# Mutating a minibinder against a Campylobacter metal-transporting ATPase

A phenylalanine, followed by an isoleucine in a loop, is the most distinctive residue of this site on the cadmium, zinc and cobalt-transporting ATPase from Campylobacter. Polar and charged residues surround the greasy pair.

The target sequence, possibly a single domain: MCKKFTLKNLECANCASKMEEQISKINGVQSVSINFITTKMKLNYDENMEDEILNRCQSIISKIEPNTIMEIL

The starting 86-residue minibinder: SSEEEESSEEEAEAEEQYEPSARGVARMEESEFKLLVKNREHARENLRGVKRILRWARRKLPGSKEYRRIVKKFRKLIRFLRGYLS

Co-folded model of the target and the binder:
Amino acid sequence: MCKKFTLKNLECANCASKMEEQISKINGVQSVSINFITTKMKLNYDENMEDEILNRCQSIISKIEPNTIMEIL
Amino acid sequence: SSEEEESSEEEAEAEEQYEPSARGVARMEESEFKLLVKNREHARENLRGVKRILRWARRKLPGSKEYRRIVKKFRKLIRFLRGYLS
Repeated sequence: MCKKFTLKNLECANCASKMEEQISKINGVQSVSINFITTKMKLNYDENMEDEILNRCQSIISKIEPNTIMEIL
Repeated sequence: SSEEEESSEEEAEAEEQYEPSARGVARMEESEFKLLVKNREHARENLRGVKRILRWARRKLPGSKEYRRIVKKFRKLIRFLRGYLS
């Protein structure tokens, strides 16, 4: 499964790098790319685990940068 | 030119993202520029994005001290990205 998101209010390049690293380790995530300049996230993942993965992504993002909101494109 | 006003609304939505991005870039240390070059494709995408944000800043913030600070950092970043891609 491939979905694209925007990370609204993303303001920290190092935070984006940390989010990407931590999301890449989620069970069922095949690949992740976060572009700080464009504020876009591309996620390839096992669709059978979609709810778990997307909830974990939101949790990771909020923990690293609380004002950043993950929205589907 | 008599372009339709619908494009103006799309630019406003895109501009919502440009302000946070400009603040983020303005705060970057030069040692962090490497975070924006994972490979040549991403560096090209980032160069295009940085130019779009700078163009926006020139329209919205001309002549301010904040604008000059943003432009200075963006020029350094553009130079870095061009060097990586050359």

All structures and effects were computed, and none was measured by experiment. Each mutant was compared with its parent, the best design up to that point.

## V25R, L35F, K38R and E45L

Against the parent, this mutant lost heavily on predicted affinity. Binder Val25 had grazed target Phe36 and Ile37, while Leu35 packed on target Ala13 and Asn14. Binder Lys38 had formed a salt bridge with target Glu20, and Glu45 a hydrogen bond with target Asn35. The mutant could not be placed reliably, and no single mutation could be blamed.

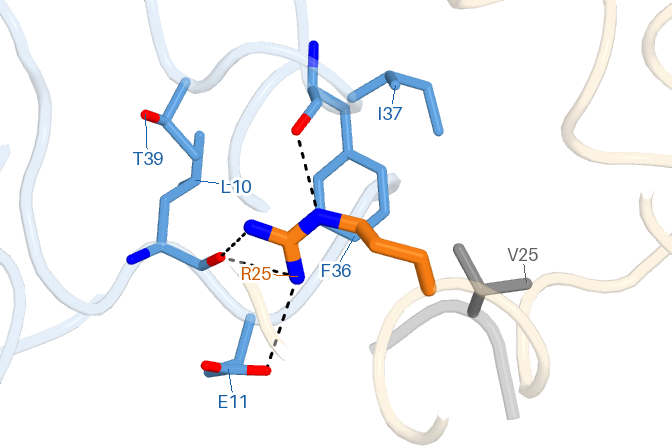
V25R near target Phe36 and Ile37, with the old side chain gray, the new one orange and target residues blue. Throughout, dashed lines are the polar contacts of just the one model drawn; a bond that most other predictions lack is treated as absent in the text.

## L35N

L35N was predicted to make the binder less potent. Leucine in helix 2 had covered target Ala13 and Asn14, whereas asparagine only brushed target Ser17. The shorter, polar side chain probably suited this patch poorly. Binder Arg27 also lost its salt bridge to target Glu11, although His42 gained a hydrogen bond to target Ser33.

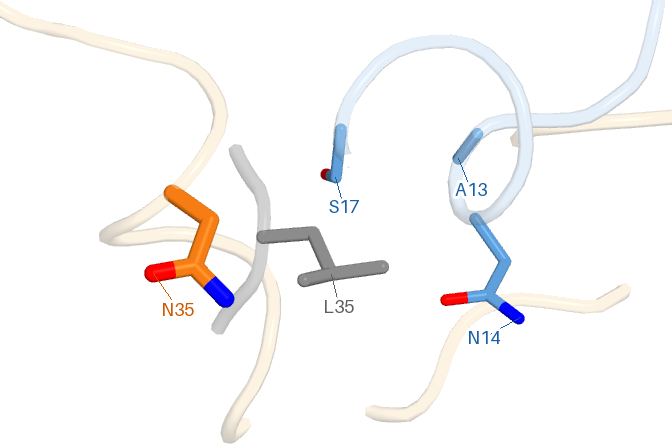
L35N beside target Ala13, Asn14 and Ser17.

## E13V, Q17N, P20V and H42E

Incorporating these mutations boosted predicted affinity, and the mutant became the parent. In helix 1, Gln17 had rested on target Lys8, whereas the shorter Asn17 hydrogen-bonded to target Thr39 and the Asn9 backbone. Binder Val20 kept proline's packing on target Asn9 and Glu11, Val13 and Glu42 made only glancing contacts, and Arg27 lost its salt bridge. The new hydrogen bonds plausibly helped, but the credit belonged to the set.

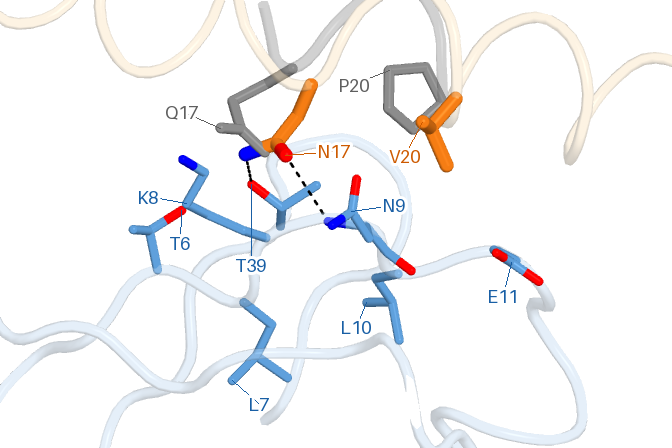
Q17N and P20V near target Lys8, Asn9, Glu11 and Thr39.

## E4D

Versus the parent, the E4D mutant was predicted to be an equally good binder and was not kept. Neither acid, early in helix 1, made lasting contact with the target.

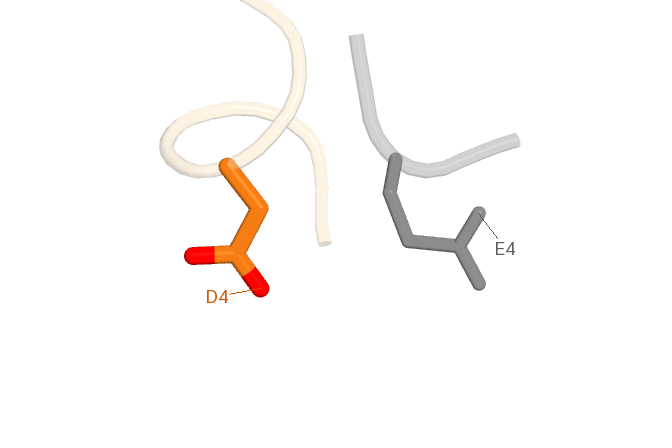
E4D, with the old binder overlaid on the new pose and no target residue close enough to draw.

## E29S

The computed effect of E29S on binding was neutral, so the parent stayed. This binder loop position had no stable target contact with either side chain.

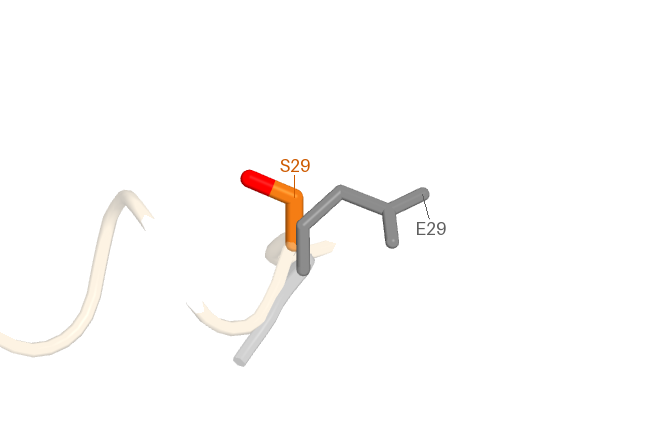
E29S, with no target residue near enough to show.

## S21V and K60N

Predicted affinity improved over the parent, and both mutations were carried forward. Ser21 in helix 1 had only skimmed target Phe36, Ile37 and Thr39, but valine packed on the greasy pair. Binder position 60 stayed clear of the target, making Val21 the likelier contributor, though it was never tested alone.

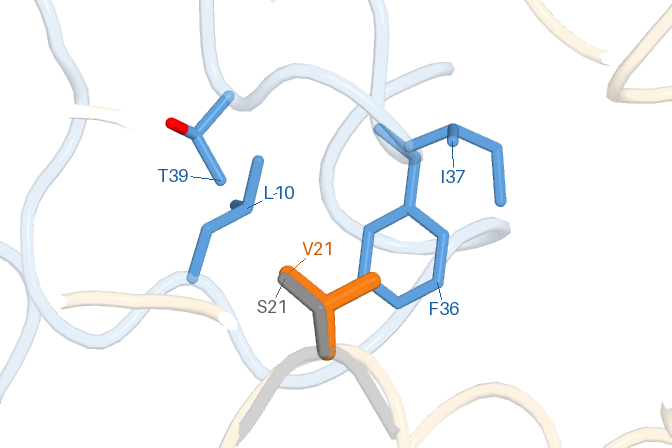
S21V beside target Phe36, Ile37 and Thr39.

## G24I

The G24I mutant lost badly to the parent on predicted affinity. Glycine in helix 1 had lightly touched target Glu11 and Phe36, and isoleucine packed on both. However, binder Val20, Arg27 and Met28 lost contacts with target Asn9, Glu11 and Ala13, respectively. Binder Glu45 gained contacts, but Arg52 came near the similarly positive target Lys40. The added bulk probably shifted the binder out of a close fit.

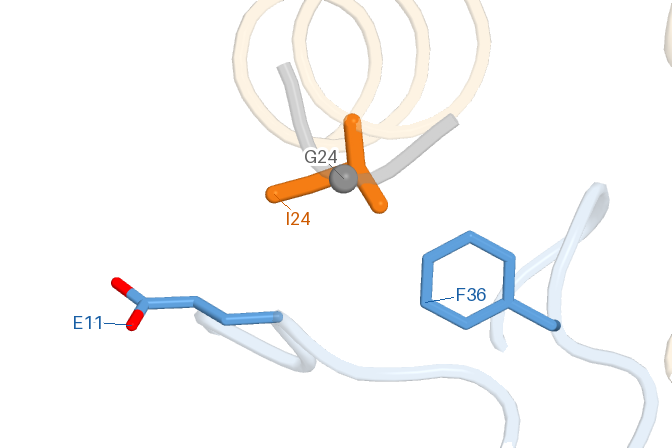
G24I against target Glu11 and Phe36.

## V13L

V13L left the binder about equally potent in the prediction and was set aside. Binder Val13 had by now settled against target Leu73, which leucine only grazed. This packing apparently mattered little.

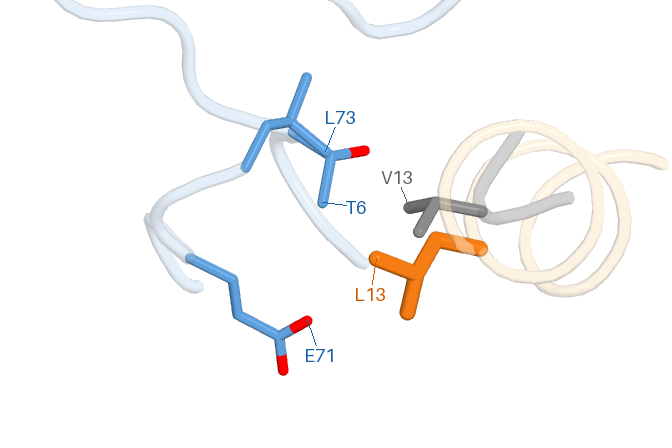
V13L near target Thr6, Glu71 and Leu73.

## A14V, N17K, R27A and L36E

Together these mutations sharply reduced predicted affinity, and no trustworthy complex emerged. Binder Ala14 had been a marginal contact, but Asn17 had hydrogen-bonded to target Thr39, Arg27 had bonded to the target Glu11 backbone, and Leu36 had packed on target Phe36 and Ile37. A charge against that greasy pair could be costly, although the causes could not be separated.

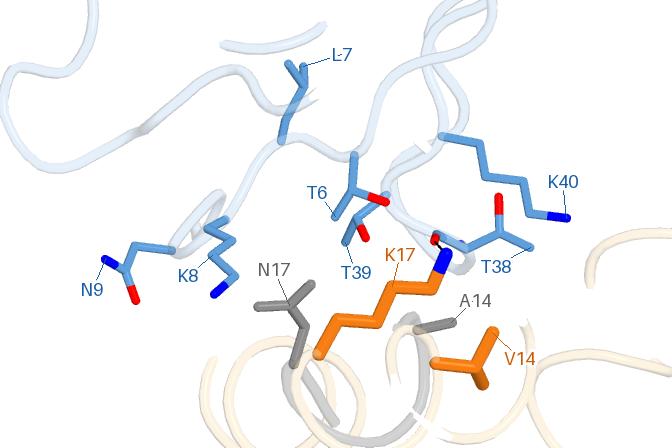
N17K and A14V near target Thr6, Asn9, Thr38 and Thr39.

## R27Q, K38R, E45D and L77W

This mutant was predicted to be a much weaker binder than the parent. Arg38 kept the salt bridge to target Glu20 but lacked lysine's hydrogen bond to the target Ile34 backbone. Binder Gln27 and Trp77 had no lasting contacts, and the shortened Asp45 scarcely reached target Thr38. Binder Leu35 also left target Ala13 and Asn14, suggesting a widely loosened interface.

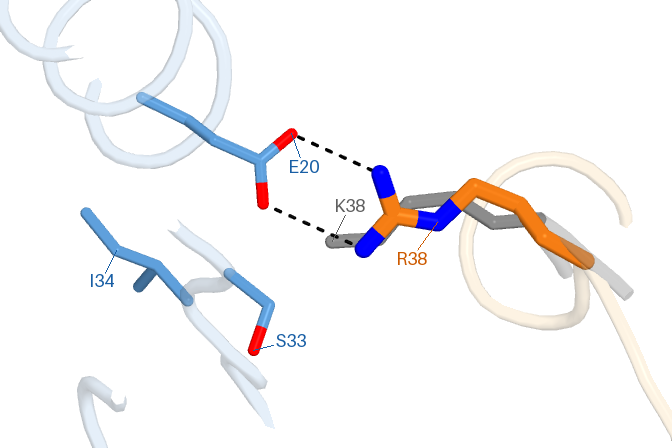
K38R near target Glu20, Ser33 and Ile34.

## A14E

The computed effect of A14E was favorable, and this mutant became the parent. Alanine in helix 1 had hardly reached target Thr38 and Thr39, whereas glutamate packed on Thr38. It formed no salt bridge, so its longer reach may have mattered more than its charge.

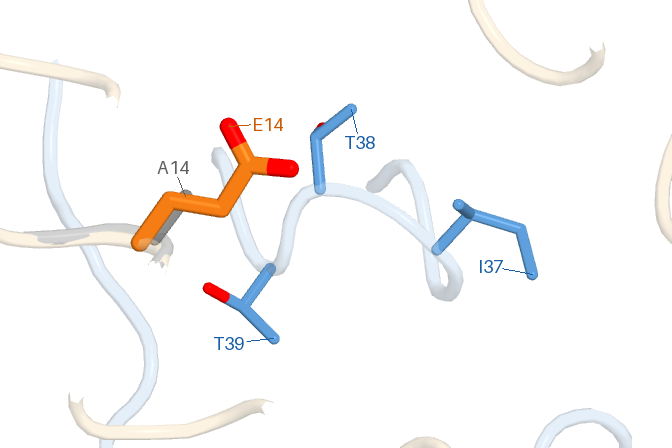
A14E beside target Ile37, Thr38 and Thr39.

## K38H and L77R

Predicted affinity declined steeply from the parent. Histidine, shorter than lysine and mostly uncharged, lost the bonds to target Glu20 and Ile34, while Arg77 gave up leucine's light touch on target Ile37. Packing by binder Val21 and Leu35 also suffered. The missing salt bridge was a plausible cause, though not an isolated one.

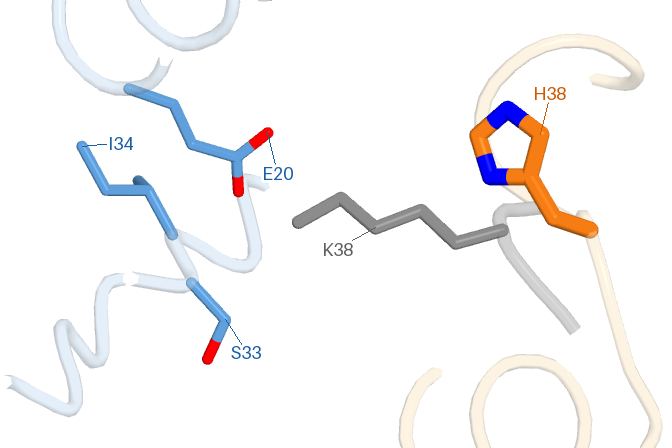
K38H near target Glu20, Ser33 and Ile34.

## K38R

Against the parent, the K38R mutant tied on predicted affinity, and lysine stayed. Arginine, also long and positive, preserved both the salt bridge to target Glu20 and the hydrogen bond to the target Ile34 backbone. The earlier losses involving K38R therefore probably depended on the accompanying mutations.

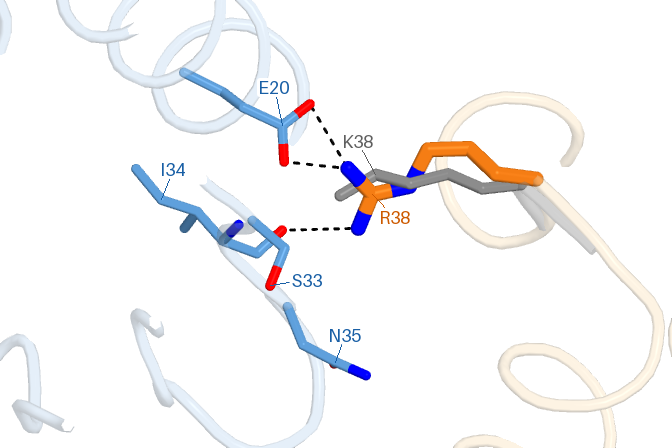
K38R beside target Glu20, Ile34 and Asn35.

## L36I and R52Y

This pair made the binder far less potent in the prediction. Ile36 still packed on target Phe36 and Ile37 and added Ala13, while Tyr52 lost arginine's faint contact with target Thr38. Elsewhere, binder Val13, Glu14 and Leu35 lost packing. The contacts at the mutated positions did not explain so large a drop.

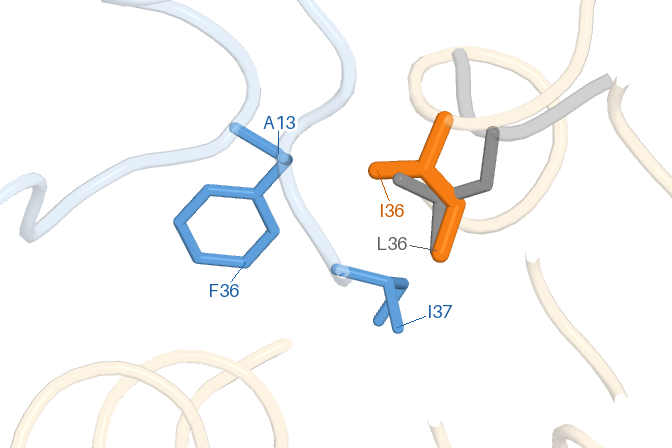
L36I against target Ala13, Phe36 and Ile37.

## N17F

Incorporating N17F reduced predicted affinity. In this parent, binder Asn17 hydrogen-bonded to target Thr6, Thr39 and the Asn9 backbone. Phenylalanine could make none of those bonds and found no stable packing instead. Binder Glu10 lost its salt bridge to target Lys40 and Val13 lost its packing, suggesting that Asn17 anchored this stretch of helix 1.

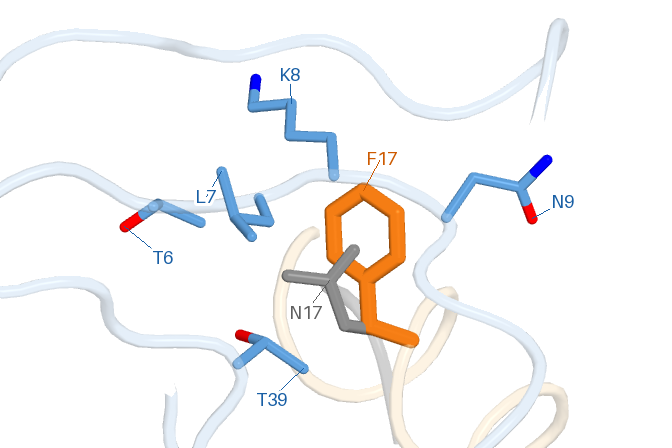
N17F near target Thr6, Asn9 and Thr39.

## M28F and N46L

Versus the parent, this mutant was predicted to bind far more weakly, with no dependable placement on the target. Binder Met28 had packed on target Ala13, while Asn46 in helix 3 had hydrogen-bonded to target Asn35 and packed on Ile37. Either the rigid ring or the loss of the amide could have been responsible.

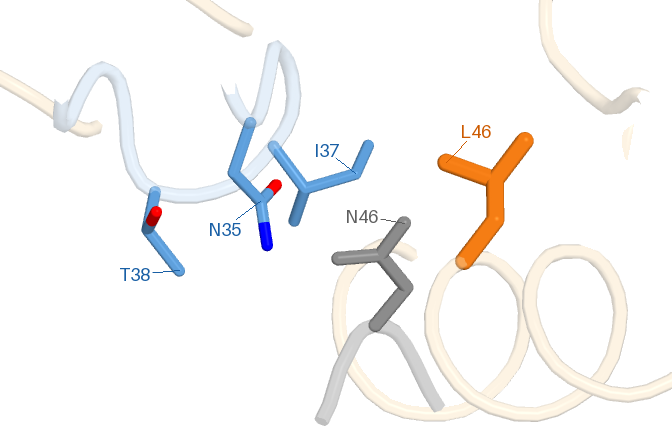
N46L near target Asn35, Ile37 and Thr38.

## L35D and I53L

The computed effect of this pair was strongly detrimental. Asp35 lost leucine's packing on target Ala13 and Asn14, whereas binder position 53 grazed target Ile37 with either residue. Binder Leu36 and Lys38 lost contacts too. Taken with L35N, this suggested that short, polar residues were ill suited to position 35.

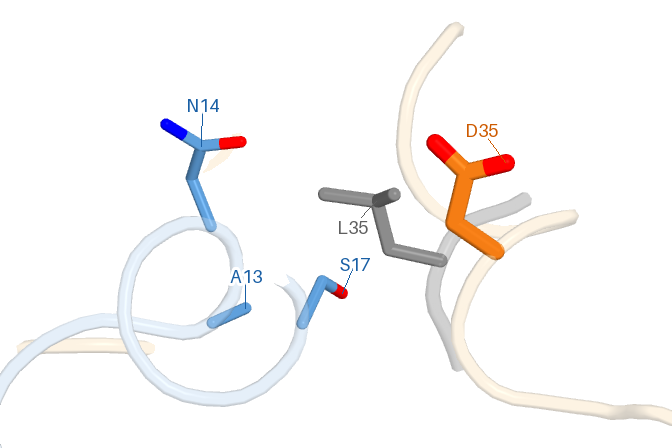
L35D beside target Ala13, Asn14 and Ser17.

## K38L and L77F

Predicted affinity fell far below the parent's. Binder Phe77 packed on target Ile37 more fully than leucine had, but the uncharged Leu38 could bond to neither target Glu20 nor the Ile34 backbone. Binder Asn17, Val21 and Leu35 also lost contacts. As with histidine, removing the charge probably hurt, although position 77 changed both times.

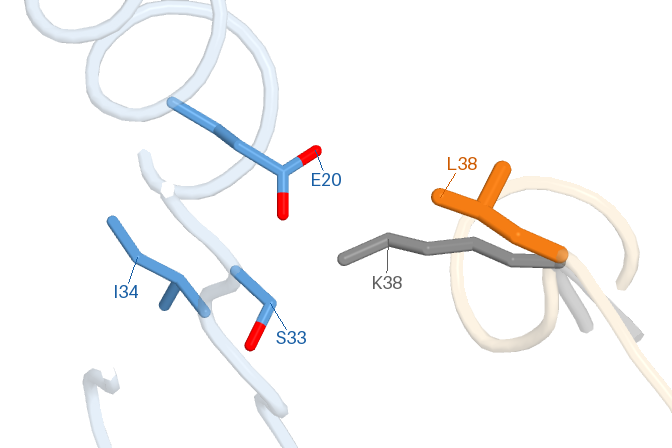
K38L near target Glu20, Ser33 and Ile34.

## What this target wants

The best design was the A14E mutant, which also carried E13V, Q17N, P20V, S21V, H42E and K60N. It had a confidently modelled interface and was predicted to bind far better than the starting design.

Its sequence: SSEEEESSEEEAVEEENYEVVARGVARMEESEFKLLVKNREEARENLRGVKRILRWARRNLPGSKEYRRIVKKFRKLIRFLRGYLS

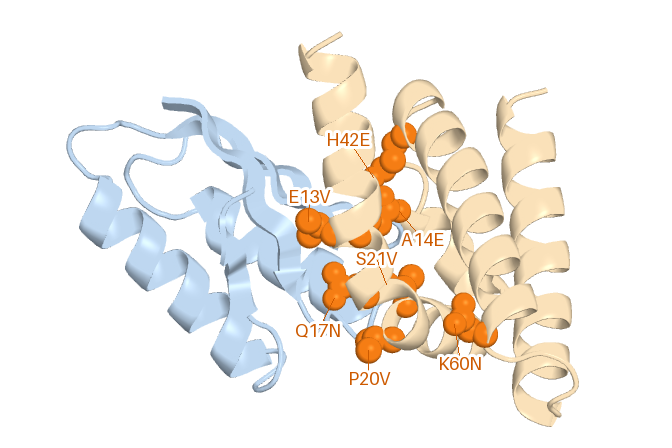
The final complex, with the target pale blue, the binder pale orange and side chains that differ from the start as orange spheres.

The predictions favor a hydrophobic cover for target Phe36 and Ile37, supplied here by binder Val21, Leu36 and Val50, with glycine leaving room at position 24. On the target's helix, they favor Leu35 against Ala13 and Asn14, and a long positive side chain, lysine or arginine, at binder position 38 facing Glu20.

In the polar surroundings, they favor binder Asn17 bonding to target Thr6, Asn9 and Thr39, and Glu14 reaching target Thr38. Binder Asn46 also bonded to target Asn35, though it was never tested alone.

The changes to avoid, by these predictions, are bulk at binder position 24, an aromatic ring at 17, short polar residues at 35 and probably loss of charge at 38. Extra packing at one position was no guarantee of improvement when contacts elsewhere gave way.